# Substitutions at a helical minibinder interface on a PAS domain from Zhouia

## Sequences and site

Target, a PAS domain-containing protein from Zhouia (possibly one domain of it): MKTLKSSGAPLVCWDIYGSFMKDQTNLINKQNDLEVLSYLKKLNRWKTDIHSIVDQVHYDALVLTDTKQEIKWISKGFKQMTGYSIKNTIGRKPKFLQGKDTCPTTLNFIRRMLREQVPFSAKLTNYRKNGEAYHCQINVIPLKNNQNRTTHFIALENETQYNR

Starting binder, a 64-residue minibinder: NKKEKLKEIEEMKKILRKELKELEKIEDFFDKTGPSEEVDNATFFMISMLYVMLDDLDKEEKEL

The predicted pose of the binder on its target:
Amino acid sequence: MKTLKSSGAPLVCWDIYGSFMKDQTNLINKQNDLEVLSYLKKLNRWKTDIHSIVDQVHYDALVLTDTKQEIKWISKGFKQMTGYSIKNTIGRKPKFLQGKDTCPTTLNFIRRMLREQVPFSAKLTNYRKNGEAYHCQINVIPLKNNQNRTTHFIALENETQYNR
Amino acid sequence: NKKEKLKEIEEMKKILRKELKELEKIEDFFDKTGPSEEVDNATFFMISMLYVMLDDLDKEEKEL
Repeated sequence: MKTLKSSGAPLVCWDIYGSFMKDQTNLINKQNDLEVLSYLKKLNRWKTDIHSIVDQVHYDALVLTDTKQEIKWISKGFKQMTGYSIKNTIGRKPKFLQGKDTCPTTLNFIRRMLREQVPFSAKLTNYRKNGEAYHCQINVIPLKNNQNRTTHFIALENETQYNR
Repeated sequence: NKKEKLKEIEEMKKILRKELKELEKIEDFFDKTGPSEEVDNATFFMISMLYVMLDDLDKEEKEL
């Protein structure tokens, strides 16, 4: 054993410090997401307790769409996952993420569930801005107002290594 | 009245669009230079809130 910096103590410290700093960044991003969702809940009078769901569940990205499937808001995690900025995403339908390996049967299922306005999960292949394919599990929740009308959908997205 | 409310909404939208334009210039600069995580997160948050507020003003205007 020749030096402290090569023996693992500095490397272990950097690994722990790096993990801690990443955790703090993720916490800040989640706090920001909850702040936006709290504002939107008040604005749209959502009865759905999306704040509690988002607070308690792990997600890589959030996407909010209206009933026409136009994107109204994205989380910072969505930009990190896809490479698309807010400017280049708002007002578009999520279909711009699809590509040649996106399964049409899955897309038909998603369309049907959105039309029925029910919660659902799906796995699909999407494409980042740089063209790289990635596998994504989405959990979609319809957001209903105090008149029990669906005004929006929120998708909680997790990148996965496997799409089966 | 309706005309006064529409004027107030349009003036507010002008202010918010100006703020958004300035923040998007900063975001474009950061995409080229790699800002600190703190600054990048705050910029993203402010931009996302401005888009939400502008959408709300559009809806209010439409309902008048």

PAS domains are widespread sensory and protein-interaction modules. All structures described here are models, and every effect on binding is a calculation that no experiment has tested.

The site on the target combines three kinds of surface. Lysines K72, K76, K79 and K87 make much of it basic. V36, Y39, L40, L43, W73, I74, I86 and I90 supply hydrophobic and aromatic area. T25, N29 and N32 form a more polar edge, with E35 close by.

The binder meets this site with two helices. On helix 1, E27 and D31 form salt bridges with the target's K79, and E24 lies against K87. Helix 2 carries most of the interface. Its F44 covers I74, S75, K76, K79 and I86, while F45 rests on N32, E35 and V36. Y51 contacts I86 and I90, and V52 contacts Y39, L40 and W73. Around these, D40 and D55 form salt bridges with K76 and K72, and N41 hydrogen-bonds to N29 and K76.

## The edges of the site

The first variant, E27D/N41S, is predicted to bind better than the starting design, and both substitutions are carried forward. Position 27 is on helix 1 and position 41 near the start of helix 2. D27 keeps the salt bridge that E27 made with the target's K79, now from a shorter acidic side chain. S41 keeps the hydrogen bond to N29 but gives up the one to K76. The preserved charge pairing suits a lysine, but the listed contacts do not explain the gain, and the two substitutions cannot be credited separately.

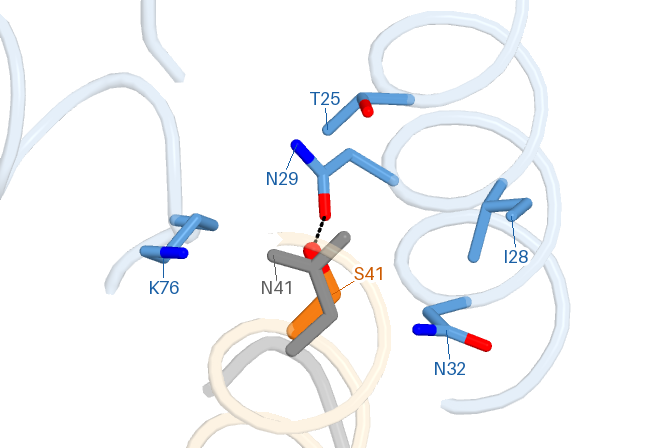
Close-up of N41S, with the old side chain in gray, the new one in orange and target residues including N29, N32 and K76 in blue. Only one of the repeated predictions is pictured each time, with dashes for its possible hydrogen bonds; the description keeps to bonds found in a majority of the models.

Variant E37M/Y51I is expected to hurt binding, so the running best stays as it was. Both positions are on helix 2. E37 touches T25 on the target; M37 still does, and also reaches M21. I51 retains the contacts that Y51 made with I86 and I90. The losses appear nearby, where the binder's I47 no longer meets I86 and V52 no longer meets W73. One plausible reason is size, since isoleucine is smaller than tyrosine and offers no aromatic ring to this hydrophobic corner.

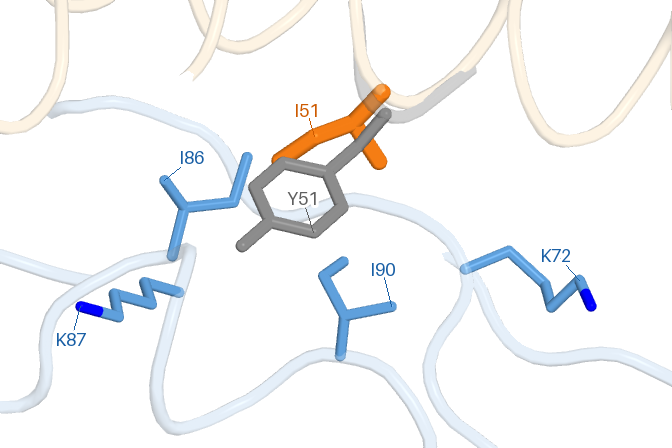
Close-up of Y51I, with the target's K72, I86, K87 and I90.

Variant D27H/D40W/V52M is predicted to bind much worse and is not carried forward. In the running best, D27 pairs with the target's K79, D40 pairs with K76, and V52 sits against Y39, L40 and W73. The model does not place the variant reliably, so its new contacts cannot be read. The substitutions remove two acidic side chains that face lysines, which probably costs favorable charge pairing. How much V52M adds to the predicted loss is unknown.

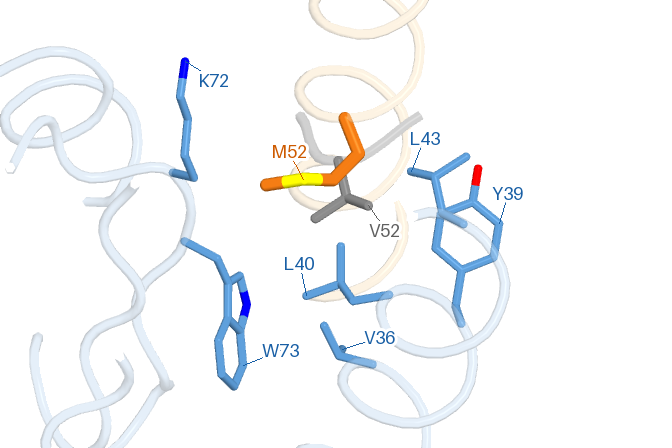
Close-up of V52M, with target residues including Y39, L40, L43 and W73.

## The hydrophobic face of helix 2

Variant D28E/F45L is predicted to be harmless, with binding about level with the running best, which is retained. D28, on helix 1, forms a salt bridge with the target's K87 in the running best; E28 makes no steady contact here. On helix 2, F45 covers N32, E35 and V36, whereas the smaller L45 keeps only N32. V52 also loses W73. Against this, E37 gains a salt bridge with K76 and S41 a hydrogen bond to the same lysine. These new polar contacts may offset the lost ones.

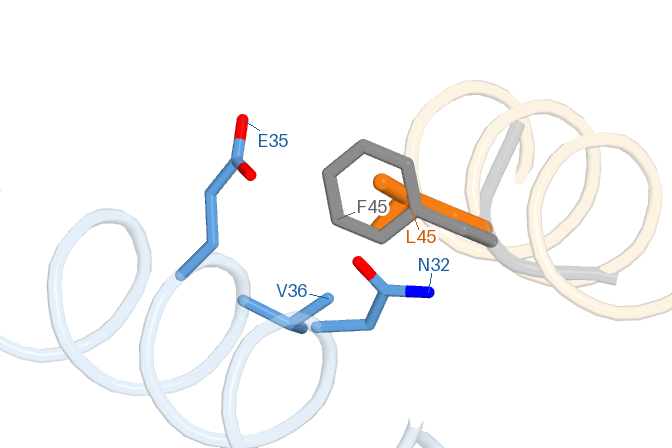
Close-up of F45L, with the target's N32, E35 and V36.

Variant F44L/F45M/Y51V is expected to hurt binding badly, and the running best is unchanged. All three positions lie on the target-facing side of helix 2. In the running best, F44 spans I74, S75, K76, K79 and I86, F45 covers N32, E35 and V36, and Y51 meets I86 and I90. No dependable placement emerges for the replacements. All three aromatic rings are gone at once, which likely leaves this broad surface poorly filled, though the variant cannot show which ring matters most.

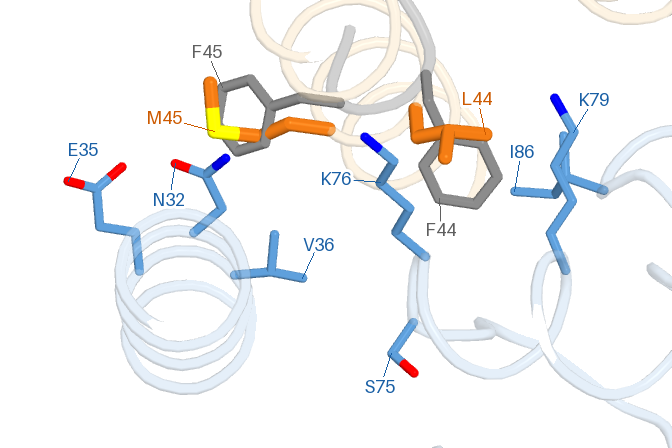
Close-up of F44L and F45M, with target residues including N32, V36, K76, K79 and I86.

Variant M49L/V52W is predicted to impair binding strongly, so neither substitution is kept. M49 contacts V36 and Y39 on the target, and V52, one helical turn further along, contacts Y39, L40 and W73. The variant's own pose is too uncertain to say what L49 or W52 touches. Tryptophan is far larger than valine, and its bulk may be hard to fit beside these residues, but M49L changes the same area and the two effects remain mixed.

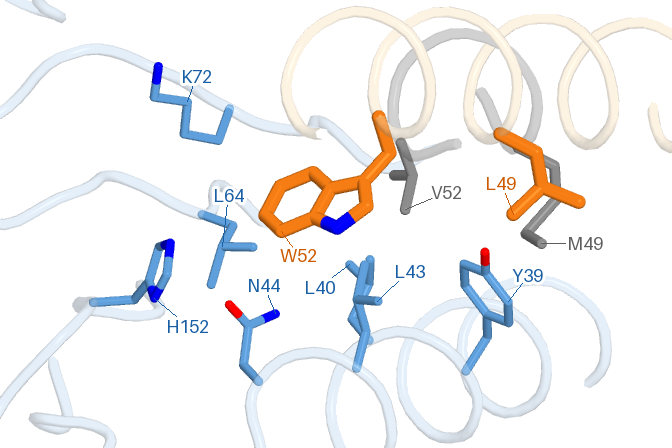
Close-up of V52W and M49L, with target residues including Y39, L40, L43 and K72.

Variant F45E/Y51W is predicted to bind much worse than the running best, which stands. E45 retains contact with the target's N32 but loses E35 and V36, and its negative charge comes close to the target's D33. W51 still meets I86 and I90. The whole pose shifts: the binder loses E37 against T25, S41's hydrogen bond to N29, and M49 against V36, while S41 gains a hydrogen bond to K76. Placing an acid near D33, where a neutral aromatic ring had been, is a likely source of repulsion.

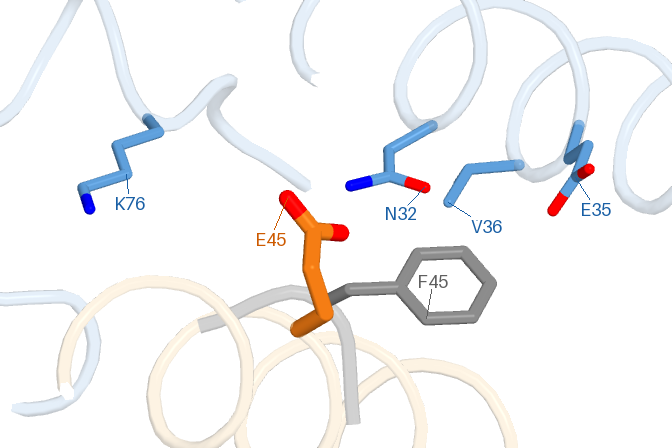
Close-up of F45E, with the target's N32, E35, V36 and K76.

Variant E37A/F44Y is predicted to be neutral, and the running best remains in place. A37 keeps the contact with the target's T25 despite its small size. Y44 still lies against S75, K76 and I86, and its side chain adds hydrogen bonds to the backbone of I74 and S75; the packing against I74 and K79 is lost. I47 also drops its contact with I86. Tyrosine keeps an aromatic ring while adding polarity, so the gains and losses at this position may roughly cancel.

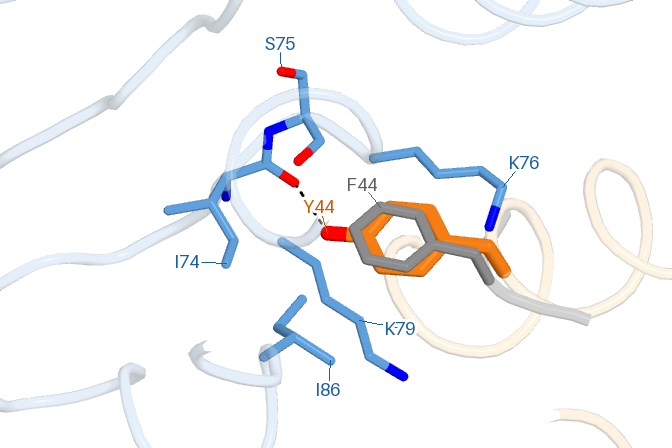
Close-up of F44Y, with the target's I74, S75, K76, K79 and I86.

Variant F44R/K59R is expected to be strongly harmful to binding and is set aside. F44 is the broad aromatic contact over I74, S75, K76, K79 and I86, while K59, toward the end of helix 2, only grazes N44 and H152. The modeled pose of the variant is not dependable. R44 introduces a positive charge where the target presents K76 and K79, so like-charge repulsion is a reasonable inference. K59R keeps its charge, but its share of the result is not isolated.

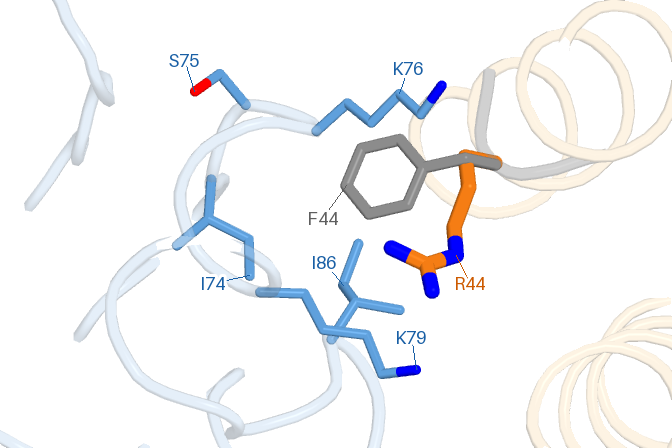
Close-up of F44R, with the target's I74, S75, K76, K79 and I86.

## Toward L43 and N44

Variant E37K/V52Y is predicted to weaken binding greatly, and the running best is retained. K37 makes no steady contact, whereas E37 touched the target's T25. Y52 leaves Y39 and W73, stays on L40, and adds L43, K72 and a hydrogen bond to N44. Elsewhere, D56 exchanges its contact with L43 for a salt bridge with K72, and both M49 against V36 and M53 against Y39 disappear. E37K also adds positive charge to a binder facing a basic surface, which probably works against association.

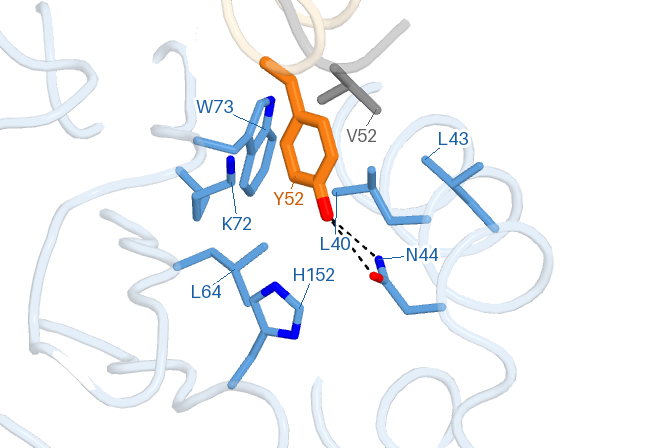
Close-up of V52Y, with target residues including L40, L43, N44, K72 and W73.

Variant F45I/Y51Q/K59R is predicted to bind much worse, leaving the running best unchanged. I45 still meets N32 and V36 on the target but not E35. Q51 holds on to I90 and loses I86. R59 gains a hydrogen bond to N44, and E37 and S41 gain a salt bridge and a hydrogen bond with K76. V52 loses W73, however, and D55 loses its salt bridge with K72. Glutamine is a polar replacement in a hydrophobic corner, a likely cost that the added polar contacts do not appear to repay.

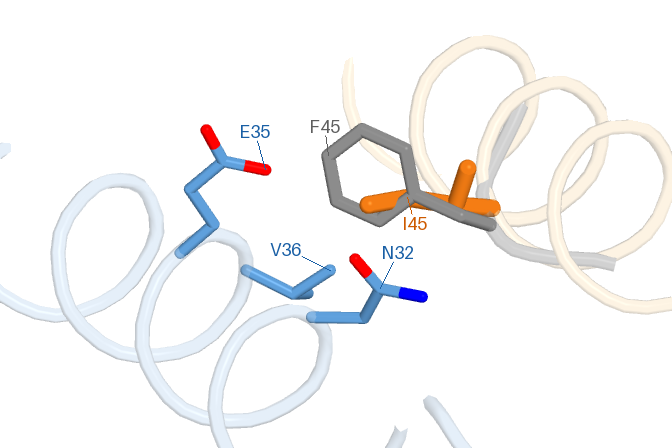
Close-up of F45I, with the target's N32, E35 and V36.

## The strand around W73 and I74

Variant D40E/S48M is expected to hurt binding, so the running best is kept. D40 forms a salt bridge with the target's K76, but E40 makes only marginal contact with it. S48, in the middle of helix 2, hydrogen-bonds to W73; M48 instead lies against W73, I74, I86 and I90. S41 gains a hydrogen bond to K76, and M53 loses Y39. The larger hydrophobic contact from M48 seems not to compensate for the lost polar ones, though the two substitutions are not separated.

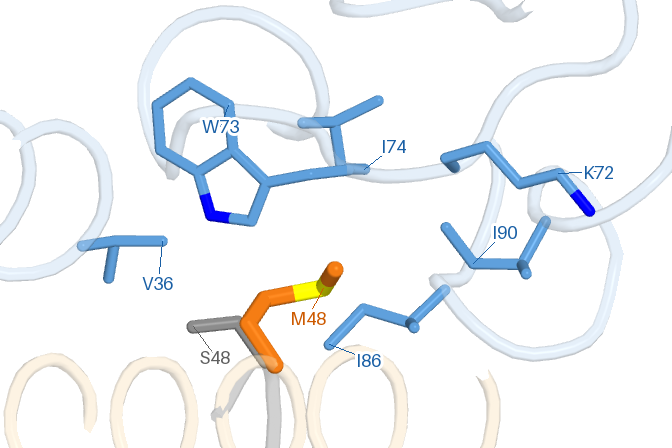
Close-up of S48M, with target residues including W73, I74, I86 and I90.

Variant D28E/F44H is predicted to improve binding, and both substitutions join the running best. E28 keeps the salt bridge with the target's K87. H44 still covers I74, S75, K76 and I86, losing only K79, and its side chain adds hydrogen bonds to the backbone of I74 and K76. E37 gains a salt bridge with K76 and a hydrogen bond to Q80, and D40 now also lies against K76. In exchange, V52 loses Y39 and W73, and M53 loses Y39. Histidine is both aromatic and polar, which plausibly suits a surface offering hydrophobic area and exposed backbone together. D28E changes alongside it, so the credit is shared.

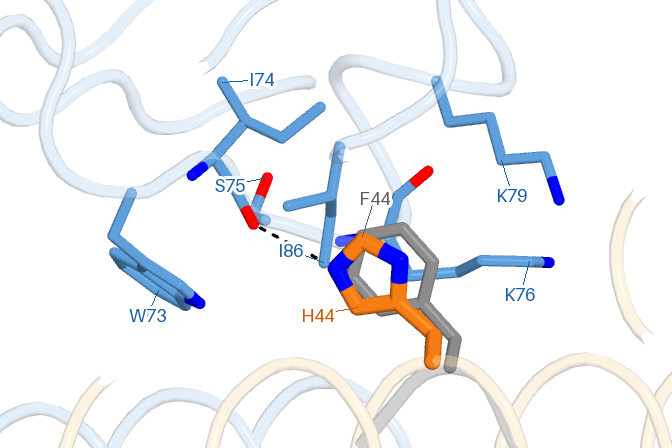
Close-up of F44H, with target residues including I74, S75, K76, K79 and I86.

Variant D27E/H44F is predicted to bind worse than this new running best, which is retained. E27 keeps the salt bridge with the target's K79. F44 recovers contact with K79 but loses the side-chain hydrogen bonds that H44 makes to the backbone of I74 and K76. V52 regains Y39 and W73, and D55 gains a salt bridge with K72, while E28 loses K87 and E37 loses both K76 and Q80. Phenylalanine cannot form the hydrogen bonds of histidine, a likely part of the predicted loss.

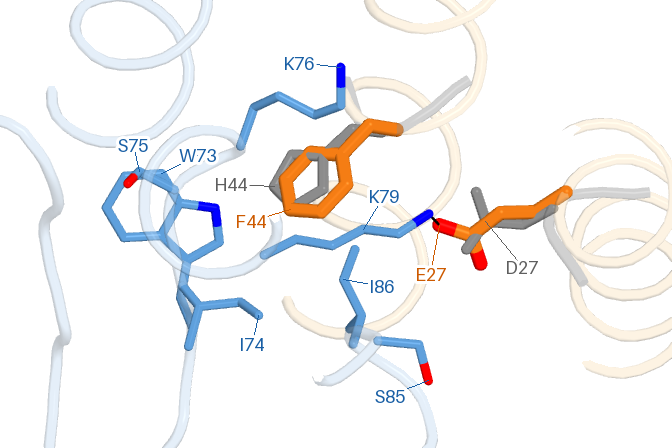
Close-up of H44F and D27E, with target residues including I74, S75, K76, K79 and I86.

Variant E37R/H44Y/D56F is expected to impair binding, and none of its substitutions is carried forward. R37 still touches the target's T25 but loses E37's salt bridge with K76 and hydrogen bond to Q80. Y44 hydrogen-bonds through its side chain to the backbone of I74 and S75 and remains against S75, K76 and I86. F56 stays on L43, as D56 did. The backbone of S41 gains a hydrogen bond to N32, and D55 gains a salt bridge with K72. E28 loses K87, and D40 loses its salt bridge with K79 and its packing against K76. Reversing the charge at position 37, next to a lysine, is a plausible contributor.

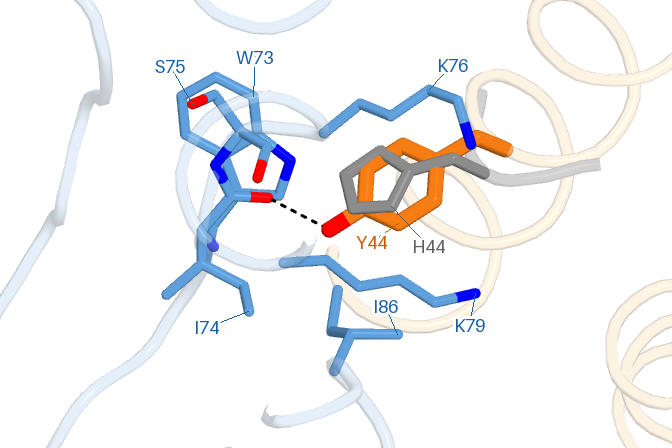
Close-up of H44Y, with target residues including I74, S75, K76 and I86.

## The K76 and K79 patch

Variant E38D/D40E is predicted to weaken binding, so the running best stands. Position 38 is peripheral: E38 grazes the target's M21, and D38 grazes I28 instead. D40 is more engaged, lying against K76 and forming salt bridges with both K76 and K79. E40 keeps only the salt bridge with K76. Losing one of two charge pairings probably accounts for some of the decline, although E38D changes at the same time.

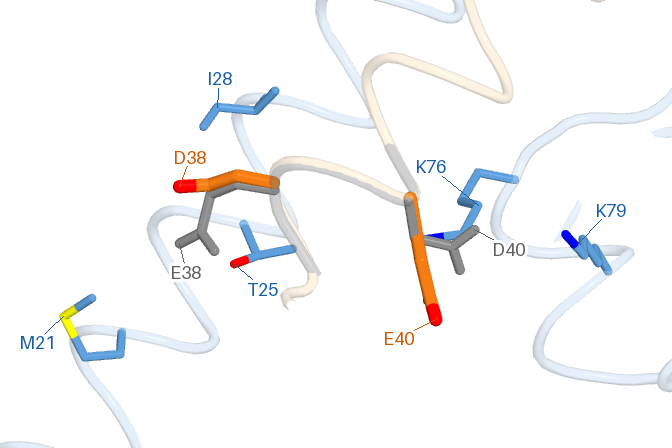
Close-up of D40E and E38D, with target residues including M21, I28, K76 and K79.

Variant D40K/V52E is predicted to be severely harmful and is not kept. D40 bridges the target's K76 and K79 in the running best, and V52 sits against L40. The variant's pose is unreliable, so its actual contacts are unknown. Both substitutions oppose the local chemistry: K40 sets a positive charge near two lysines, and E52 sets a negative one by a hydrophobic leucine. Either could plausibly contribute to the predicted loss.

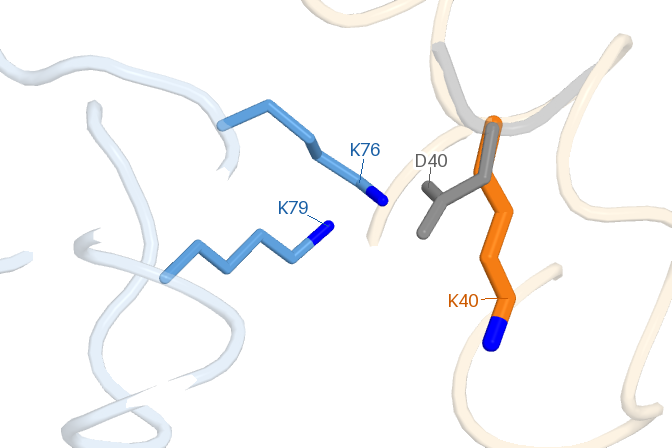
Close-up of D40K, with the variant laid onto the earlier design's pose and the target's K76 and K79 drawn.

Variant E28D/D40W is expected to hurt binding substantially, and the running best is unchanged. D28 preserves the salt bridge with the target's K87. W40 lies against K76 and K79 but, being uncharged, cannot form the salt bridges that D40 makes with them. D55 and K59 both lose contact with L43. The lost charge pairing is a likely reason for at least part of the result.

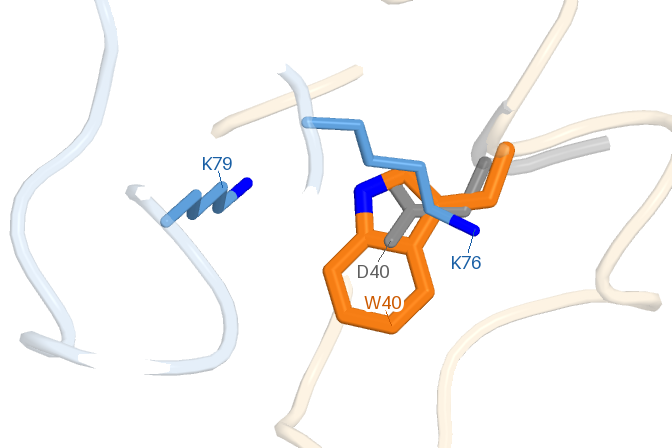
Close-up of D40W, with the target's K76 and K79.

## The loop and the L40–L43 end

Variant S36P/V52L/D56H is predicted to strengthen binding, and all three substitutions are carried forward. Position 36 is in the loop between the helices and makes no steady target contact before or after, so the contacts say nothing about what S36P contributes. On helix 2, L52 keeps the target's L40 and adds W73, while H56 stays against L43 as D56 did. D55 gains a salt bridge with K72 but loses L43; E37 loses its hydrogen bond to Q80, and M49 loses V36. Leucine is slightly larger than valine and equally nonpolar, which may help it fill the space by L40 and W73.

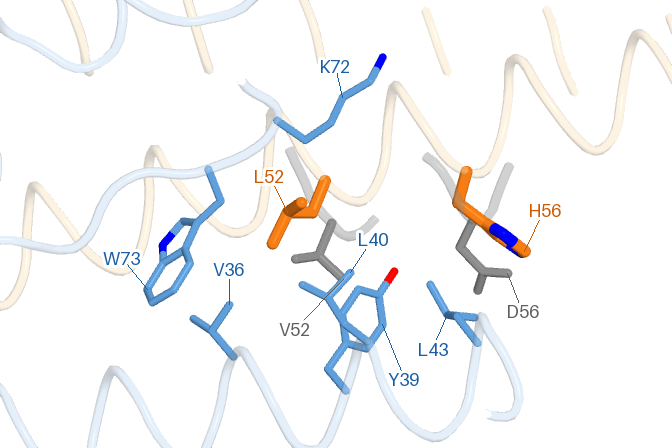
Close-up of V52L and D56H, with target residues including L40, L43, K72 and W73.

## The final complex

The running best is now the overall best, and it differs from the start by E27D, D28E, S36P, N41S, F44H, V52L and D56H. It is predicted to bind much better than the starting design, with a confidently modeled interface.

Final binder: NKKEKLKEIEEMKKILRKELKELEKIDEFFDKTGPPEEVDSATHFMISMLYLMLDHLDKEEKEL

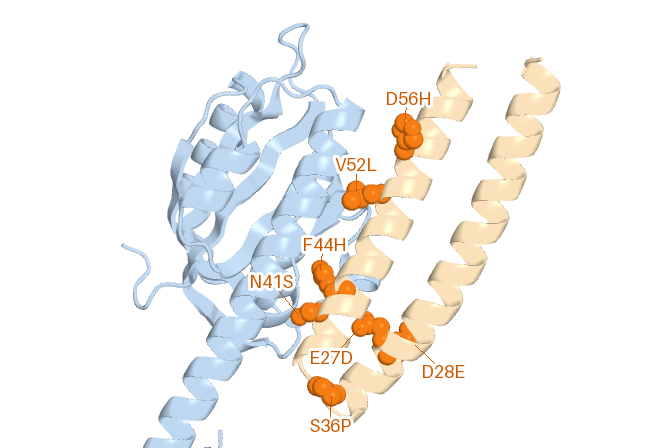
The whole final complex, with the target in pale blue, the binder in pale orange, and the side chains that differ from the start as orange spheres.

## What this target wants from a binder

The predictions favor acidic side chains facing the target's lysines. On helix 1, D27 and D31 pair with K79, and E28 pairs with K87. On helix 2, E37 pairs with K76, D40 with K76 and K79, and D55 with K72. Position 40 appears the most demanding: every variant replacing its aspartate, whether with glutamate, lysine or tryptophan, is predicted to bind worse, though always alongside another substitution. Position 37 seems more forgiving, since alanine appears in a neutral variant, but lysine and arginine appear only in unfavorable ones.

Position 44 favors an aromatic side chain, preferably one that can also hydrogen-bond to the target's backbone around I74 to K76. Histidine is present in the final design, and tyrosine was neutral in one combination and unfavorable in another. Leucine and arginine appear only in strongly unfavorable variants.

Positions 45 and 51 favor keeping their large aromatic residues. F45 covers N32, E35 and V36; leucine was tolerated there in one combination, while an acid near D33 looks risky. Y51 serves I86 and I90, and every variant that replaces it is predicted to bind worse, although none does so alone.

Position 52 favors a mid-sized nonpolar residue against L40 and W73. Leucine belongs to the best design, whereas methionine, tyrosine, tryptophan and glutamate all occur in strongly unfavorable combinations. Serine suits position 48, where it hydrogen-bonds to W73, and position 41, where it hydrogen-bonds to N29. Because the substitutions were always made in groups, these preferences are guides to the predicted interface, not measured contributions of single residues.